Interviewer: The target is a plasmid stabilization system protein from Planctomycetota: MKYTVVWSPTAEAKLAELWLESNDRADLTVAADRIDELLRRDAANVGESRSTVSRILIEPPLAILFDTSSDDRLATVWAVWRWTQEPH

The starting nanobody, with both chains numbered sequentially, is: EVQLVESGGGLVQPGGSLRLSCTTSTSIFSIEWMGWYRQAPGKQRELVASITKGGNASYADSMKGRFTISRDNARNTVFLEMNNLTTEDTAVYYCNAYLVPSDDTISSYWGQGTQVTVSS

Predicted starting complex, target first:
């Protein structure tokens, strides 16, 4: 494993709220597990940017805001939402 | 409906500067993350710079020191200041924003793009 993944207390609480209110709980669980796996493997190279500052990662039906520290091999999830695909 | 409108593109000489703007139809305070992307002919779209709701800026390594992203909450606008431009910076520049219409949901929105051409 390349990165330690931690979720802030706020992000954990929000995920639990989304899960409890959801009609698609299994899908949310799968997405959360996928997020953890992607960040553990290659947090520096996933999401919308290749920087150490905050980035968005979309794993439907979820999206997260996270950052990384390459020196500490640490990925921190700060926020999570339900993601919807917007038409354009 | 949320709309993002880019402006400030155009033709500039090598070594020149441009300031791109992305103006939203909604309060910029609702924007969790905004990124400037560019796409040159025949190349993949690439992230150039980004800024979070809290004002934290991030830049692609090749843009460090030349580009600056900032936000003006009073005008619902995010800026990209581009300095020391070269012909390799020629591309269509797009803004992309992630907004939270409700506390639980995040959505992605794209502008239509503005052309930047660096030519002698």
């Amino acid at each position: 494993m390349k990165y330690t993944v931690v979720w802030s207390p706020t992000a954990e609480a929000k995920l639990a709220e989304l899960w409890l209110e959801s009609n698609d709980r299994a899908d949310l669980t799968v997405a959360a597990d996928r997020i953890d796996e992607l960040l553990r493997r290659d947090a520096a190279n996933v999401g919308e940017s290749r920087s150490t500052v905050s980035r968005i990662l979309i794993e439907p039906p979820l999206a997260i805001l996270f950052d990384t520290s390459s020196d500490d091999r640490l990925a921190t999830v700060w926020a999570v939402w339900r993601w919807t695909q917007e038409p354009h | 409906e949320v709309q993002l409108v880019e402006s400030g593109g155009g033709l500039v000489q090598p070594g020149g500067s441009l300031r791109l703007s992305c103006t939203t139809s909604t309060s910029i305070f609702s924007i969790e993350w905004m990124g400037w992307y560019r796409q040159a002919p025949g190349k993949q779209r690439e992230l150039v710079a980004s800024i979070t709701k809290g004002g934290n800026a991030s830049y692609a390594d090749s843009m460090k020191g030349r580009f600056t992203i900032s936000r003006d909450n009073a005008r619902n606008t995010v800026f990209l200041e581009m300095n020391n431009l070269t012909t390799e910076d020629t591309a269509v520049y797009y803004c992309n924003a992630y907004l939270v219409p409700s506390d639980d949901t995040i959505s992605s929105y794209w502008g239509q793009g503005t052309q930047v051409t660096v030519s002698s």

Designer: Every structure and binding outcome here is computed, not measured.

Interviewer: Would you keep the E32K+S58L variant or drop it?

Designer: Drop it; predicted binding falls far below the starting design, our reference. Binder E32 in CDR1 rests against target W81, while binder S58 in CDR2 hydrogen-bonds to target S51 and touches V53. The edits reverse a charge and remove a hydroxyl. Either could matter, but the variant has no reliable pose to inspect.

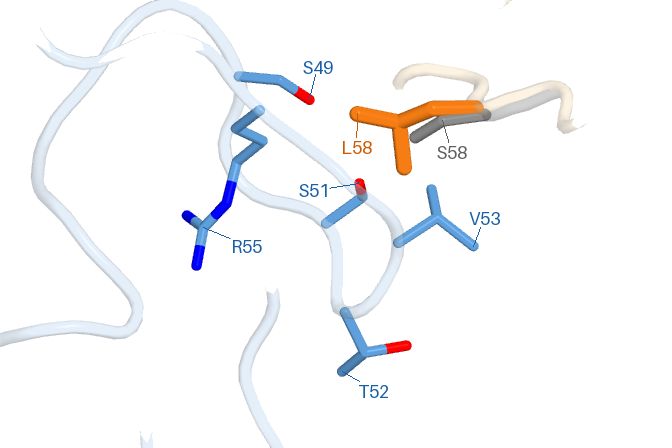
S58L overlaid on the earlier pose near target S51 and V53, with the old side chain gray, the new one orange and target residues blue. In every panel, a dashed line is a polar contact in that particular model; only those that persist from model to model count as bonds in the text.

Interviewer: Good or bad for binding: W33L+S58D?

Designer: Good, by prediction, and this becomes the reference. In CDR1, the smaller L33 keeps tryptophan's contact with target I56 but loses E48. Binder D58 trades target S51 and V53 for R50. An acid may suit that arginine's neighborhood, though no salt bridge appears and neither edit is isolated.

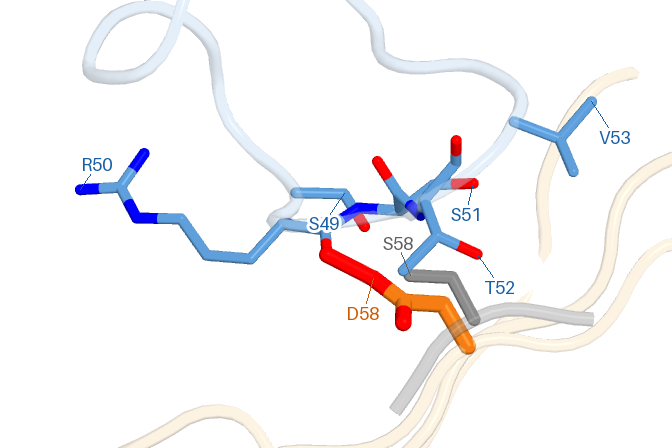
S58D beside target R50, S51 and V53.

Interviewer: Does V100F+S107V raise, lower or preserve binding?

Designer: It lowers predicted binding sharply. In CDR3, V100 leans on target W81, and S107 grazes target W83 and T84. Phenylalanine may crowd W81, and valine removes a hydroxyl, but without a dependable pose these are guesses.

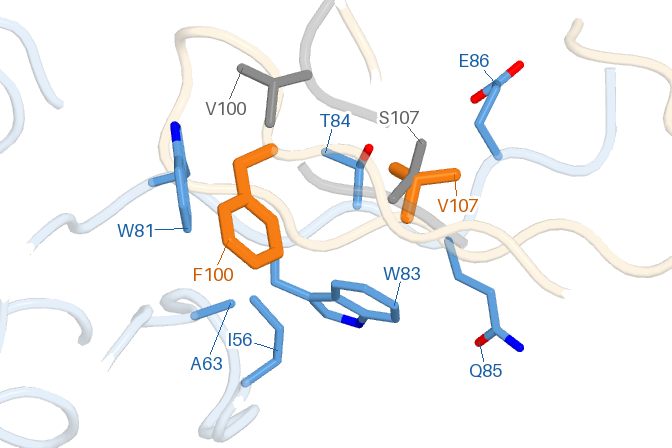
V100F+S107V overlaid on the earlier pose near target W81, W83 and T84.

Interviewer: Would N56K+V100S bind better or worse than the reference?

Designer: Better, as modelled, so both edits carry forward. In CDR2, N56 only brushes target V53, whereas the longer, positive K56 hydrogen-bonds to target S54 and forms a salt bridge with D67. Binder S100 eases away from target W81. Elsewhere, binder D58 gains a hydrogen bond to the target's S54 backbone, and framework L47 meets target S49 and T52. The added polar contacts plausibly outweigh the lighter touch on W81.

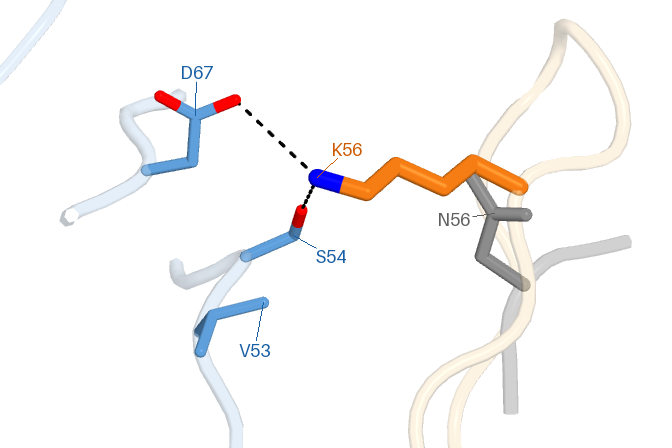
N56K with target V53, S54 and D67.

Interviewer: Keep or drop D104P+S108N?

Designer: Drop it; expected binding suffers badly, with no trustworthy pose. Binder D104 sits near the target's acidic E17 and E21, but it forms a salt bridge with K14, touches L18 and bonds backbone to backbone with R82. Proline lacks both the charge and a backbone NH. The other edit disturbs binder S108's contact with target W83.

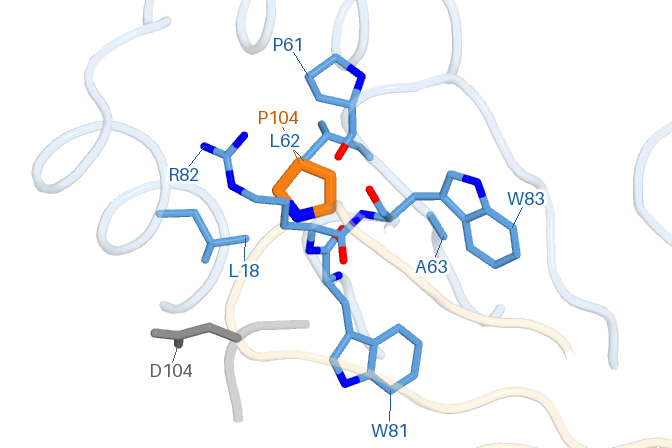
D104P overlaid on the earlier pose near target L18, W81 and R82.

Interviewer: Is E32K+T105R good or bad?

Designer: Very bad, the prediction says, and no pose is convincing. Binder E32 contacts target W81, and T105 in CDR3 contacts target T84. Both become long and positive. E32K is now shared by two losing variants, which makes it suspect without isolating it.

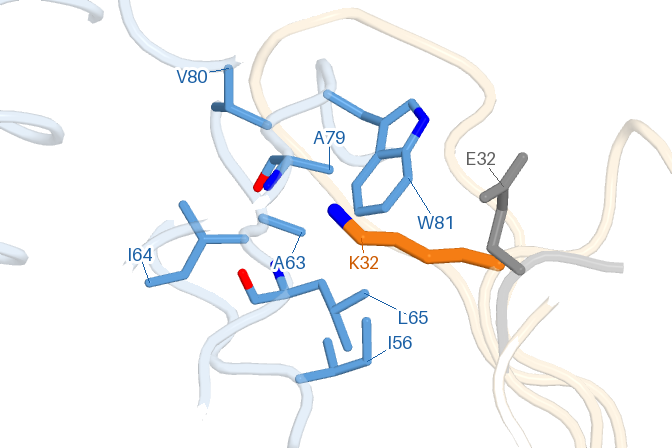
E32K overlaid on the earlier pose near target I56, L65 and W81.

Interviewer: What does D103A+T105V do to binding?

Designer: It lowers it greatly in the model, leaving the pose uncertain. Binder D103 only skims target K14, V80 and W81, and valine keeps the shape of T105, which lies against target T84. The contacts don't explain such a large loss; perhaps these polar groups help shape CDR3.

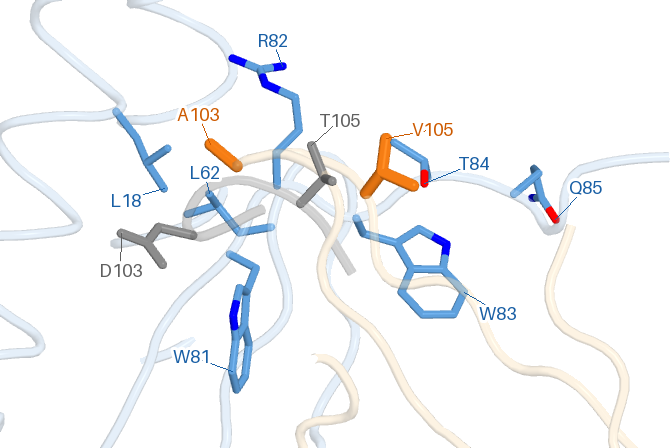
D103A+T105V overlaid on the earlier pose near target W81, R82 and T84.

Interviewer: Is I106W+S107W better or worse than the reference?

Designer: Far worse, as computed. Binder I106 nestles against target W81 and W83 while its backbone pairs with R82 and T84. Binder S107 hydrogen-bonds to target T84. Adjacent tryptophans may be too bulky for this close pairing, though no credible pose confirms that.

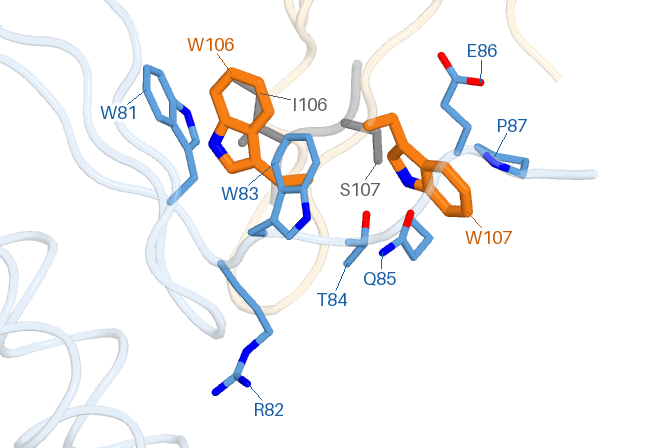
I106W+S107W overlaid on the earlier pose near target W81, W83 and T84.

Interviewer: Would you keep T105I+Y109Q?

Designer: No; predicted binding drops steeply, and the pose is unresolved. Isoleucine replaces the small polar T105 beside target T84. Glutamine removes binder Y109's ring, which lies against target E86 and P87 and may offer a flat surface that a flexible amide cannot.

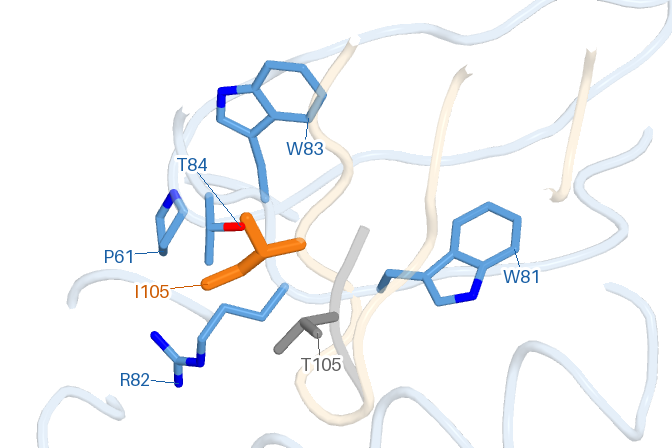
T105I overlaid on the earlier pose near target R82, W83 and T84.

Interviewer: Good or bad: T105S+S107F?

Designer: Bad, by a wide predicted margin. Lacking threonine's methyl, binder S105 only grazes target W81, R82 and T84. Binder F107 spreads over target T84, E86 and P87 but loses serine's hydrogen bonds to T84, and binder D58 slips off target T52. The added nonpolar contact apparently cannot cover those losses.

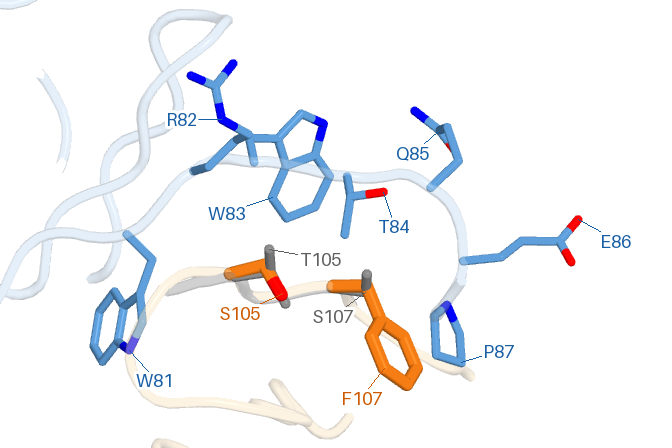
T105S+S107F beside target T84, E86 and P87.

Interviewer: Does D58S+D103H raise, lower or preserve binding?

Designer: It lowers modelled binding heavily, with no reliable pose. Binder D58 touches target T52 and hydrogen-bonds to S54, which the shorter serine may not reach. Histidine removes binder D103's negative charge near target K14. Serine is the starting residue at 58, which casts some suspicion on D103H.

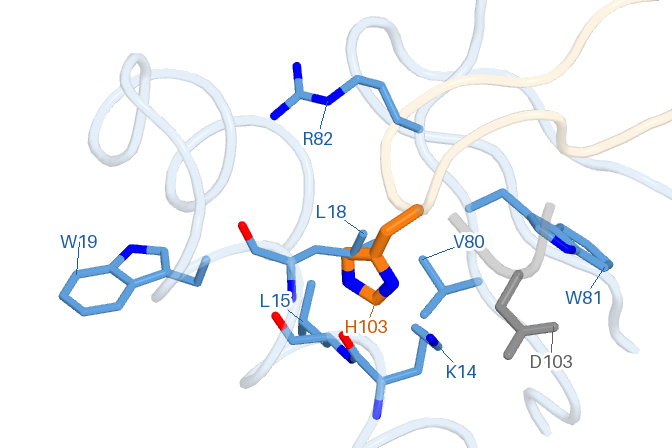
D103H overlaid on the earlier pose near target K14, V80 and W81.

Interviewer: Would L33W+Y98A bind better or worse?

Designer: Much worse than the reference, by prediction, and the binder cannot be placed with confidence. L33 touches target I56, while Y98 in CDR3 spans target E48, I56 and W83. The starting design accommodates W33, so losing Y98's broad ring seems the likelier cause.

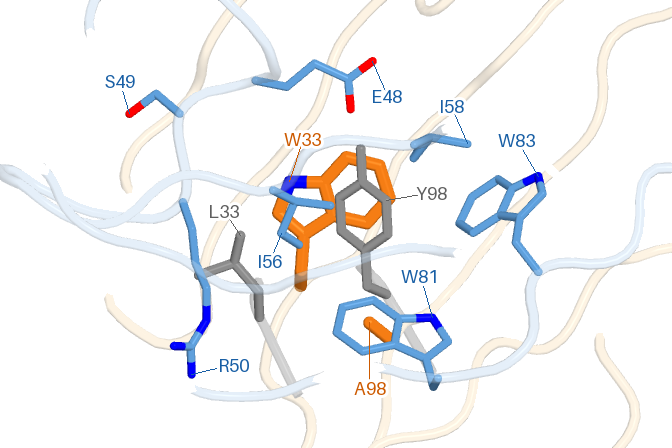
L33W+Y98A near target E48, I56 and W83.

Interviewer: Keep or drop S50D+Y59F?

Designer: Drop it; expected binding suffers. In CDR2, S50 brushes target T52 and S54, while D50 brushes only S54. Binder residue 59 stays at the edge of target S51. Binder S100 gains a hydrogen bond and closer contact with target W81, but binder D58 loses its bond to the target's S54 backbone. The new acid may be unsettling D58.

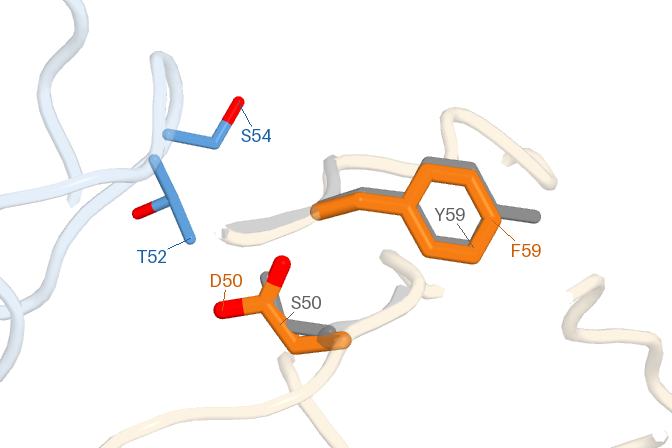
S50D+Y59F with target T52 and S54.

Interviewer: Is Y59W+I106V good or bad for binding?

Designer: Very bad, as computed, with no dependable pose. Binder Y59 hardly meets target S51, and tryptophan adds bulk there. Valine shortens binder I106 against target W81 and W83. Together with I106W, this hints at a need for isoleucine's particular size, though both variants carry another edit.

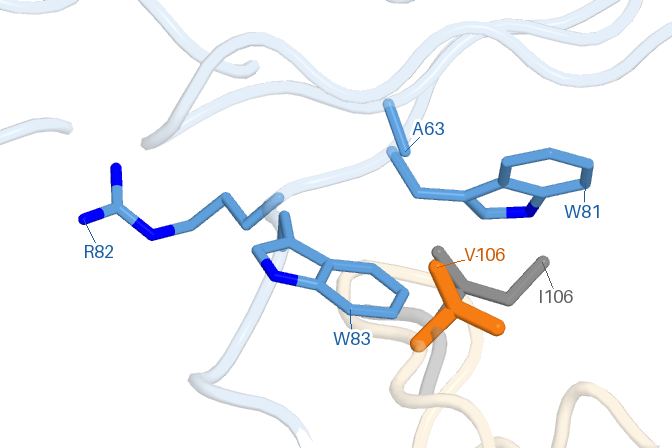
I106V beside target W81, R82 and W83.

Interviewer: Does S50R+S107A raise, lower or preserve binding?

Designer: It lowers predicted binding severely, and the pose is uncertain. Arginine puts a long, charged side chain where binder S50 skims target T52 and S54. Alanine removes the hydroxyl that binder S107 offers target T84. Crowding or lost hydrogen bonding could be responsible.

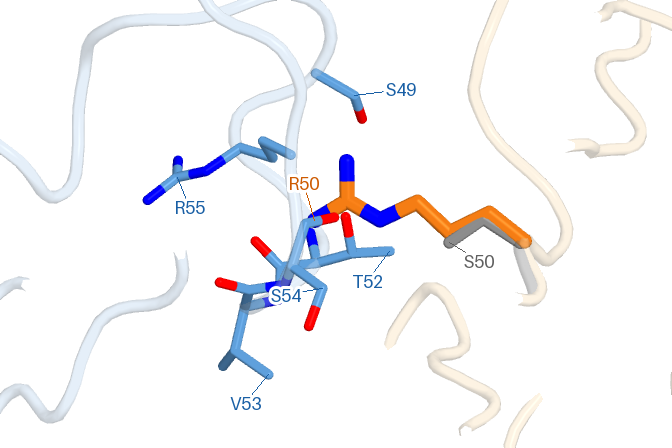
S50R overlaid on the earlier pose near target T52, S54 and R55.

Interviewer: Would L33W+T52I bind better or worse than the reference?

Designer: Better, in the prediction, making it the new reference. Binder W33 keeps leucine's contact with target I56, adds S49 and hydrogen-bonds to the S54 backbone, which leucine's side chain cannot do. In CDR2, I52 brushes target S54 as threonine does, and also L65. Binder Y98 gains target I58 and binder T105 gains target R82, although binder S107 keeps only its bond to the backbone of target T84. Tryptophan's wider reach may help, but the gain belongs to the pair.

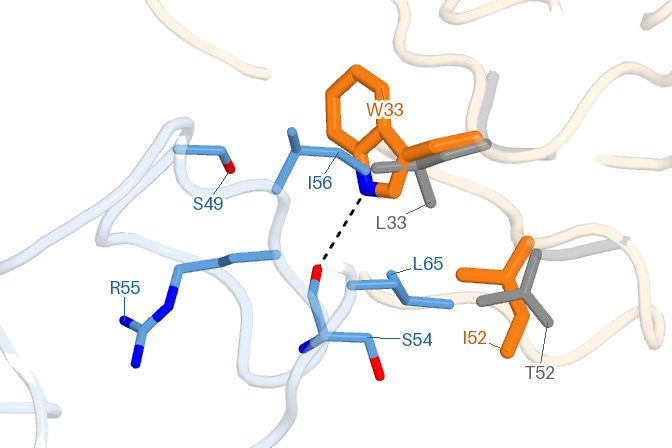
L33W+T52I with target S49, S54, I56 and L65.

Interviewer: Which design comes out best?

Designer: That one, which carries T52I+N56K+S58D+V100S with W33 restored. It is predicted to bind far better than the start, with moderate confidence in the interface.

Its sequence is: EVQLVESGGGLVQPGGSLRLSCTTSTSIFSIEWMGWYRQAPGKQRELVASIIKGGKADYADSMKGRFTISRDNARNTVFLEMNNLTTEDTAVYYCNAYLSPSDDTISSYWGQGTQVTVSS

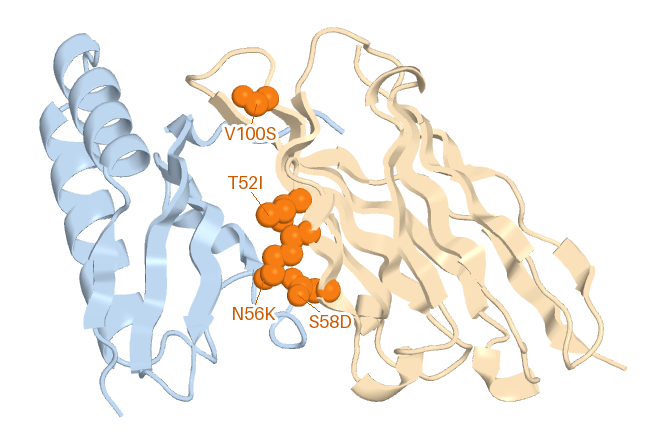
The final complex, with the target pale blue, the binder pale orange and side chains that differ from the start as orange spheres.

Interviewer: What does this target want from a binder?

Designer: The predictions favor a CDR3 whose backbone pairs with target R82 and T84. On the binder, that goes with a medium-sized hydrophobic I106 against target W81 and W83, an acidic D104 facing K14, and small polar residues at 100, 105 and 107. Aromatic binder residues W33 and Y98 cover target I56, and Y109 meets target E86. Binder K56 and D58 supply hydrogen bonds to target S54, although the salt bridge to D67 is absent from the final model.

The predictions disfavor variants that add bulk at binder 100, 106 or 107, shorten I106, strip the ring from Y98 or Y109, put a charge at 50, or replace E32, D103, D104 or T105. Since every step pairs edits, these warnings about individual positions remain inferences.